Shaping a nanobody against shikimate kinase

The surface of shikimate kinase that this nanobody covers is mostly helical, with a little strand and loop, and it mixes aromatic side chains with charged ones. All structures and binding effects here are computed rather than measured, and they may be mistaken.

The target sequence is MIITLIGYMGCGKSTIGKKLSEYFNCKSIDLDEFIISQEKTTIKEIFSEKGEIYFRKKENLYLKKILEKKNFILSLGGGTPAYYNNMDLINDKSLSFYLKMPPIELASRLIHEKDHRPIIAHLKNEEIKEFISRHLYERSFYYEKAQYKITCNQKSIEDICNEIITITKNL

The starting nanobody is QLQLVESGGGLVQAGGSLRLSCTASGSYSFMGWFRQGPGKEREFVAYIDGSSGSTYYADSVKGRFTISRDNAKNTLYLQMNSLKSEDTAVYYCAALYTVNGIIRSVWGKGTRVTVSS

Residues are numbered sequentially along each chain, not by an antibody convention. Each round changes the working design, the best nanobody so far. At first this is the starting sequence, which has no reliably predicted position on the target.

Round one makes Met31Trp + Gly32Leu, which is expected to hurt binding. Neither version of the nanobody can be placed with confidence, so contacts cannot explain the result.

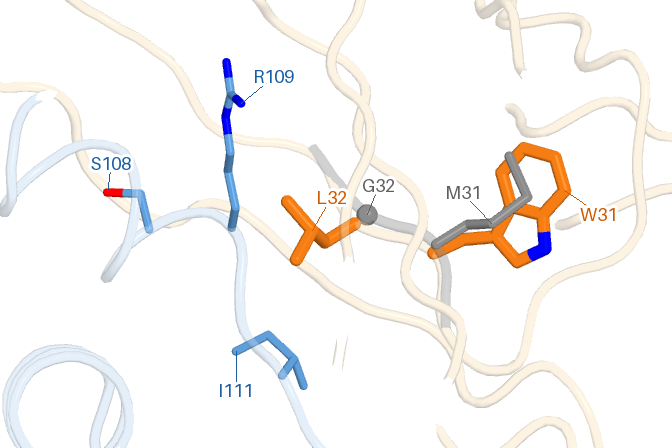
Met31Trp + Gly32Leu near target Ser108, Arg109 and Ile111, with the old binder laid onto the new pose; old side chains are gray, new ones orange and target residues blue. Each close-up shows one of several predicted models, with close polar atoms joined by dashes; the description keeps to bonds found in a majority of the models.

In round two, Tyr47Val is predicted to stabilize the complex, and it enters the working design. The nanobody now takes a definite position, with its Val47 against target Phe141. A compact hydrophobic side chain may leave room for that ring where tyrosine does not.

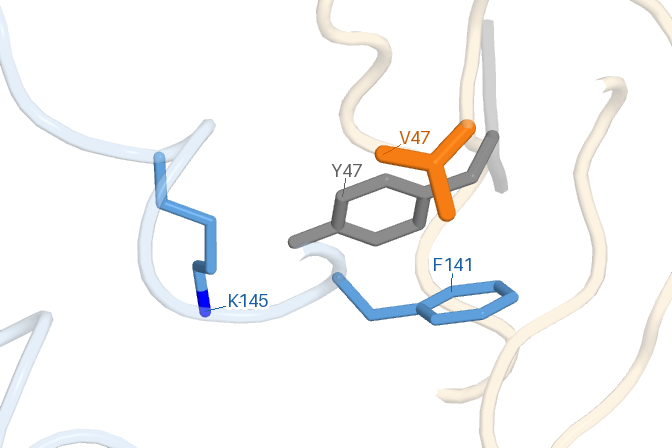
Tyr47Val with target Phe141 and Lys145.

Round three brings Phe30Ser + Met31Ile, and computed binding goes up sharply, so both are kept. The binder's Phe30 lies against target Phe141, Tyr142 and Lys145, whereas Ser30 meets only Phe141. Residue 31 grazes Phe141 before and after. Perhaps the phenylalanine crowds the site despite its wider contact, but neither change can be credited alone.

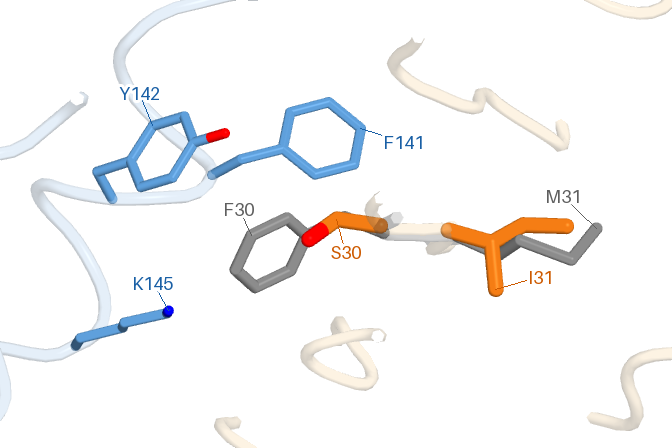
Phe30Ser + Met31Ile with target Phe141, Tyr142 and Lys145.

Ser30Lys, in round four, is expected to help and is carried forward. Lys30 reaches target Tyr142 as well as Phe141, plausibly because its long, flexible hydrocarbon stem can lie along aromatic rings. Elsewhere, binder Tyr56 settles against target Phe141 and Glu144 and gains a hydrogen bond to the Phe141 backbone, while binder Asp49 loses a salt bridge to target Lys145.

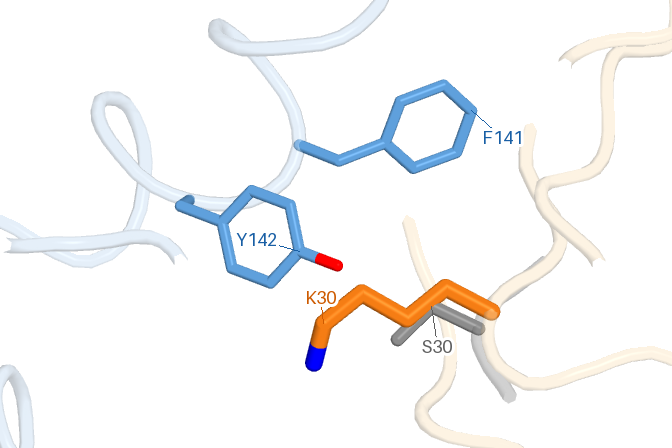
Ser30Lys with target Phe141 and Tyr142.

Round five tries Lys30Phe + Ser105His, which is predicted to destabilize the complex greatly. In the working design, Lys30 rests on target Phe141 and Tyr142, and Ser105 hydrogen-bonds to target Glu138. The variant has no dependable placement, and either change could be responsible.

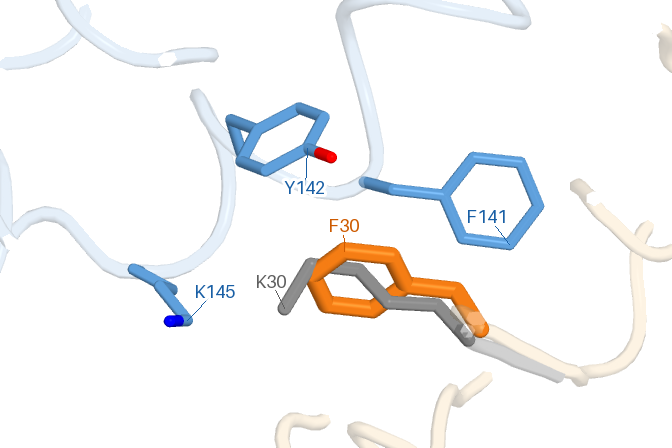
Lys30Phe with target Phe141, Tyr142 and Lys145.

With Val47Gly + Thr55Gly in round six, computed binding goes up, and both join the working design. Position 47 gives up its contact with target Phe141, as does binder Ala94, and position 55 has no lasting contact in either form. The gains come elsewhere: binder Phe34 meets target Ser140, and binder Glu41 meets target Ile104 and hydrogen-bonds to its backbone. Removing side chains may let the nanobody seat itself a little differently.

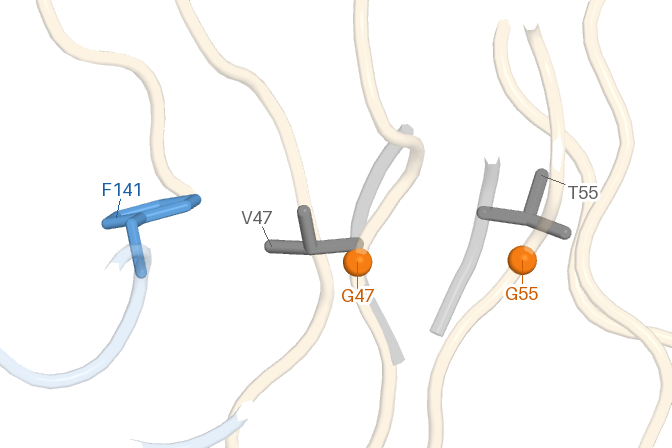
Val47Gly + Thr55Gly with target Phe141.

Round seven, Leu96Asn + Ile103Trp, is expected to hurt badly. Binder Leu96 nestles against target Glu138, Phe141 and Tyr142, while Ile103 only brushes Glu138 and Tyr142. After the changes, the placement becomes uncertain. A polar amide may be a poor partner for those rings, though the bulky tryptophan could also contribute.

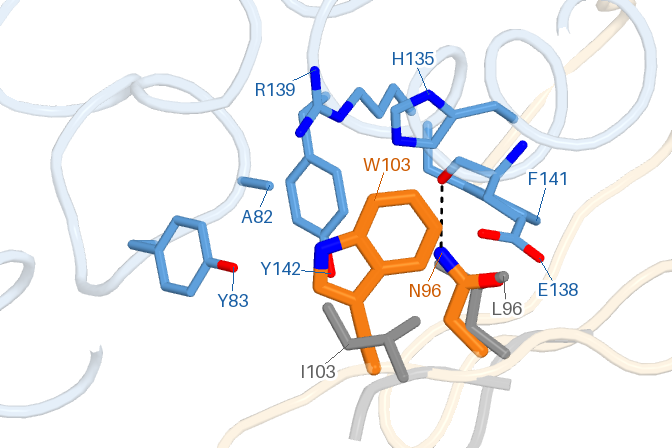
Leu96Asn + Ile103Trp with target residues including Tyr83, Glu138, Phe141 and Tyr142.

Round eight makes Tyr56Phe + Ser105Tyr, and computed binding goes down steeply. Phe56 still lies against target Phe141, Glu144 and Lys145 but, lacking a hydroxyl, loses the backbone hydrogen bond. Tyr105 touches target Tyr137 and Glu138 without serine's hydrogen bond. Binder Glu41 also loses its bond to target Ile104, while binder Asp59 gains contact with target Lys149. Added contact apparently cannot make up for the lost hydrogen bonds.

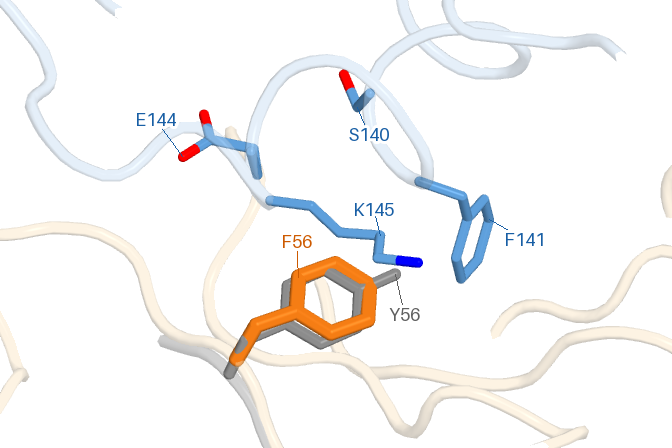
Tyr56Phe with target Ser140, Phe141, Glu144 and Lys145.

In round nine, Ile103Met leaves computed binding about the same, so Ile103 stays. Isoleucine skims target Glu138 and Tyr142, and methionine only Tyr142, suggesting that neither contributes much.

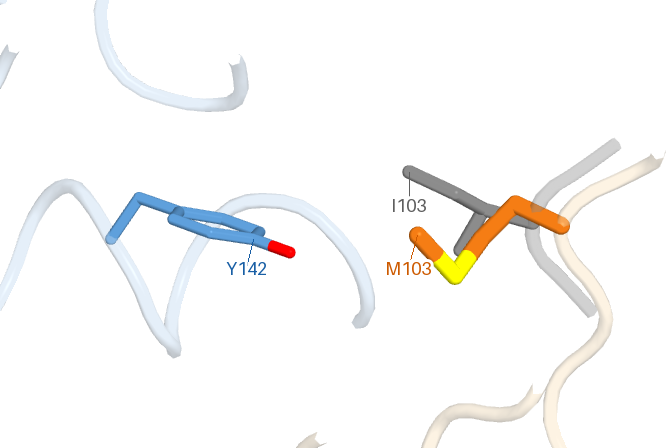
Ile103Met with target Tyr142.

Ser51Lys, in round ten, is expected to make little difference and is not kept. Like serine, the lysine hardly reaches target Asp88, and no salt bridge forms despite their opposite charges.

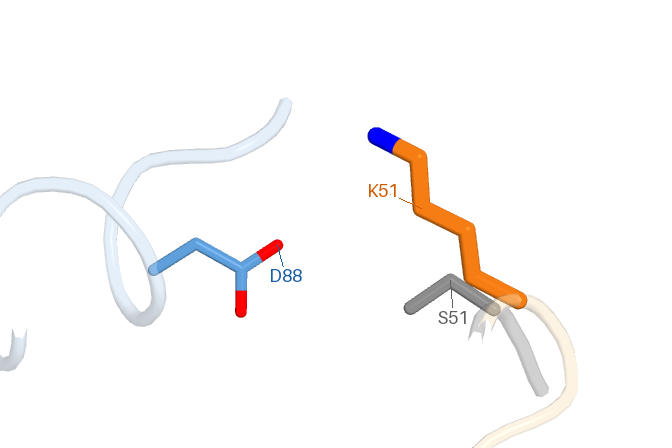
Ser51Lys with target Asp88.

Round eleven pairs Ile31Trp + Leu96Phe, and predicted stability is essentially unchanged, so the working design stands. Residue 31 still just grazes target Phe141, and Phe96 keeps leucine's partners. Binder Phe44 and Asp49 gain contact with target Phe141 and Lys145 respectively, and the binder's Gly101 backbone hydrogen-bonds to target Tyr83. However, the contacts gained in round six disappear, which may cancel the benefit.

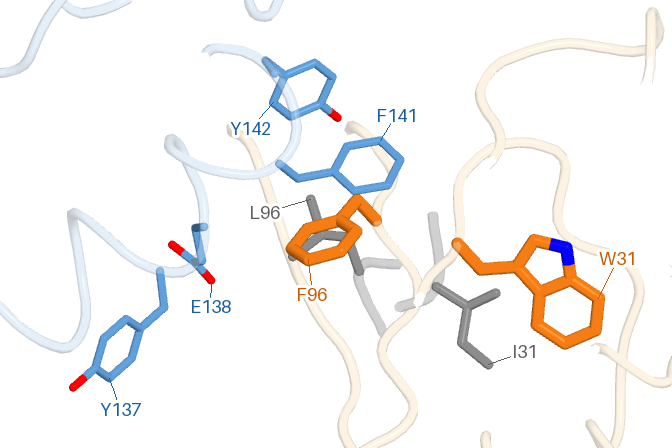
Ile31Trp + Leu96Phe with target Tyr137, Glu138, Phe141 and Tyr142.

In round twelve, Ser51Arg is expected neither to help nor to hurt, and Ser51 remains. Where serine scarcely meets target Asp88, arginine rests against it and forms salt bridges with both Asp88 and Asp92. The contacts do not explain the lack of gain, though exposed charge pairs often barely repay the cost of shedding water.

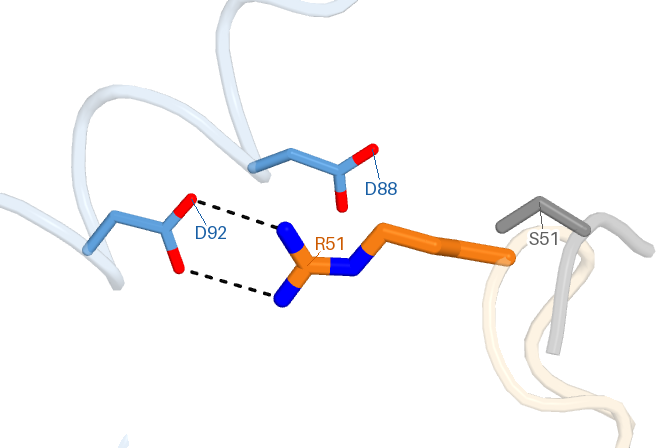
Ser51Arg with target Asp88 and Asp92.

Round thirteen makes Gly32Asn, which is predicted to destabilize the complex severely. Binder Gly32 lightly touches target Phe141, and with asparagine there the nanobody has no convincing position. Since this change comes alone, it suggests that the site has little room for a side chain or needs glycine's backbone freedom.

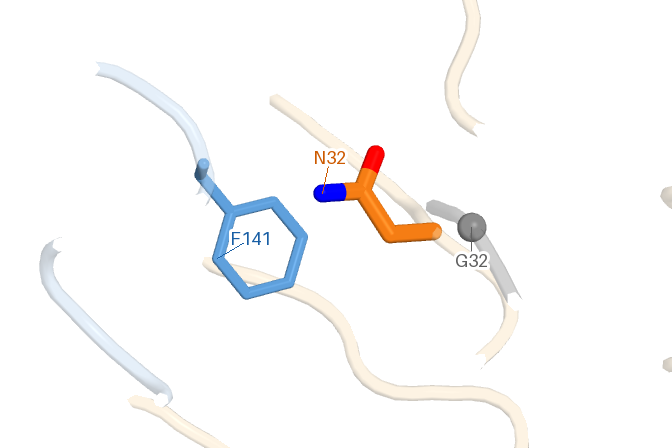
Gly32Asn with target Phe141.

Ala94Lys + Leu96Tyr, in round fourteen, sends computed binding far down. Binder Ala94 sits at the edge of target Phe141, and Leu96 covers that ring along with Glu138 and Tyr142. The variant cannot be placed reliably. Because phenylalanine is tolerated at 96 in round eleven, the added hydroxyl or the long, charged lysine is a likelier cause than the ring itself.

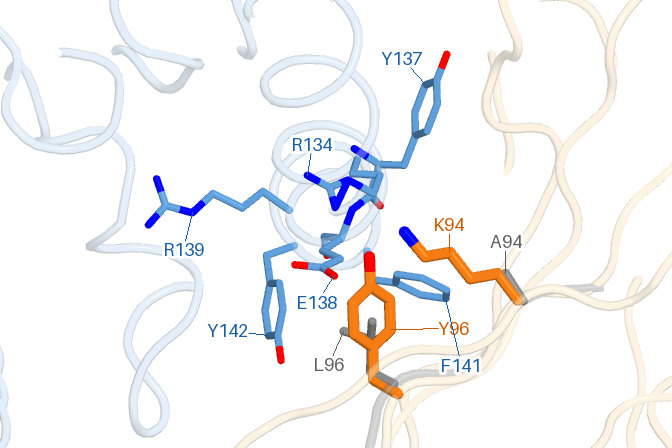
Ala94Lys + Leu96Tyr laid onto the earlier design's pose, with target residues including Glu138, Phe141 and Tyr142.

Round fifteen tries Gly32Leu + Leu96Ile, which is expected to hurt a great deal. Both original residues touch target Phe141, the glycine only faintly, and no clear binding position survives their replacement. Round thirteen makes the loss of glycine the main suspect, although isoleucine's different branching may also matter.

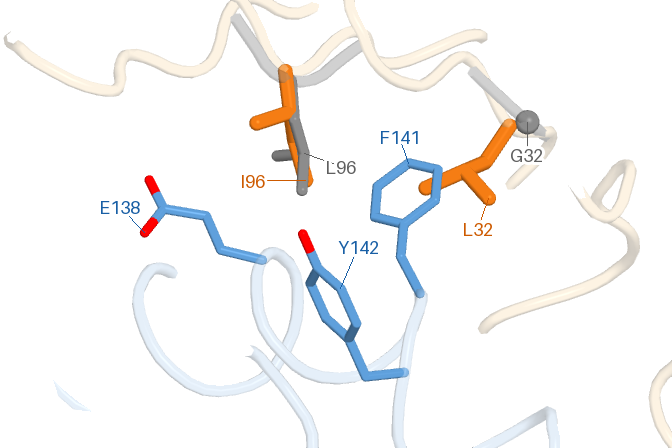
Gly32Leu + Leu96Ile laid onto the earlier design's pose, with target Glu138, Phe141 and Tyr142.

In round sixteen, Ile31Met + Ser105Asp is predicted to destabilize the complex strongly. The nanobody adopts a different pose, with Met31 brushing target Tyr137 as well as Phe141. Position 105 trades its hydrogen bond to target Glu138 for a salt bridge with target Lys145. Repulsion between aspartate and Glu138 could drive the shift.

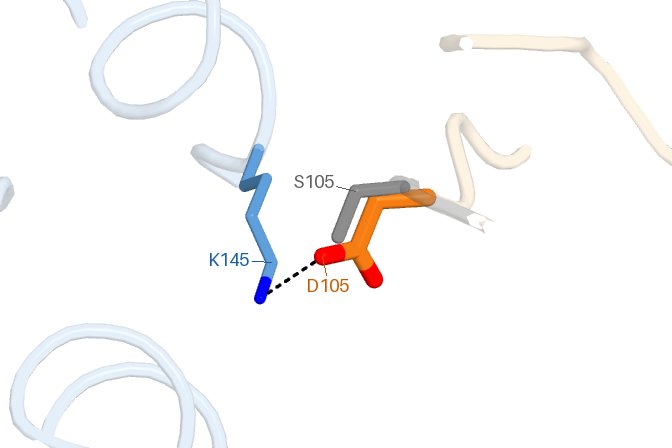
Ser105Asp with target Lys145, the old binder laid onto the new pose.

Round seventeen makes Tyr56Gly + Ser105His, and computed binding goes down by a wide margin. Glycine removes the ring that lies on target Phe141, Glu144 and Lys145, along with its hydrogen bond, and histidine replaces the serine bonded to target Glu138. No trustworthy placement remains, and the two effects cannot be separated.

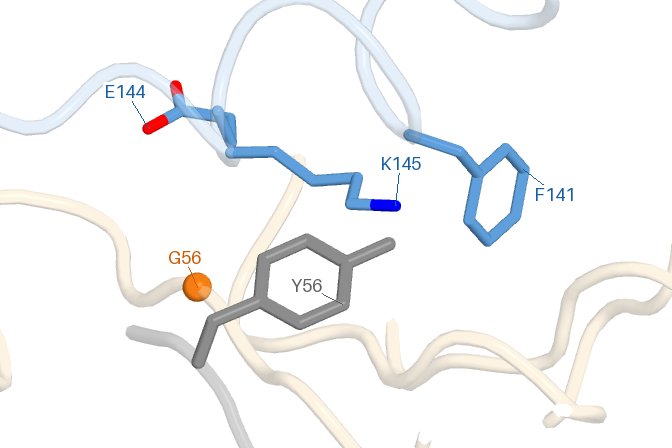
Tyr56Gly with target Phe141, Glu144 and Lys145.

The best design overall is the working design from round six, which differs from the start by Phe30Lys + Met31Ile + Tyr47Gly + Thr55Gly. Its computed binding is far better than the start's, and its interface is predicted with confidence.

Its sequence is QLQLVESGGGLVQAGGSLRLSCTASGSYSKIGWFRQGPGKEREFVAGIDGSSGSGYYADSVKGRFTISRDNAKNTLYLQMNSLKSEDTAVYYCAALYTVNGIIRSVWGKGTRVTVSS

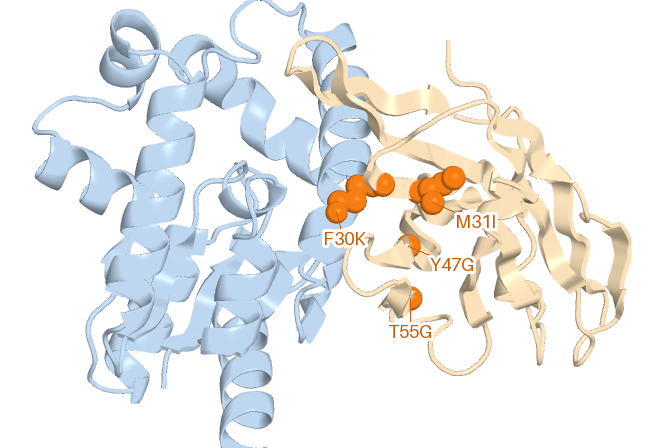
The whole final complex, with the target pale blue, the binder pale orange and side chains that differ from the start as orange spheres.

The predictions favor a binder that surrounds target Phe141 and its aromatic neighbors. The binder's flexible Lys30 and hydrophobic Leu96 cover Phe141 and Tyr142, while the rings of its Phe34, Phe44 and Trp107 extend the interface over target Tyr137, Ser140 and Glu144. Hydroxyl-bearing side chains appear to anchor this patch, with binder Tyr56 bonding to the target Phe141 backbone and the small Ser105 to target Glu138. Farther out, binder Glu41 engages the target's Ile104 backbone and Lys129. The final model also pairs binder Asp49 with target Lys145, despite the loss of that bridge in round four.

The predictions also favor leaving space, with glycine at binder position 32 and a small residue at 47, whereas a positive charge at 51 brings no expected gain. They argue against replacing Gly32 and, less certainly because those changes come in pairs, against phenylalanine at 30, polar side chains at 94 or 96, and giving up Tyr56 or Ser105.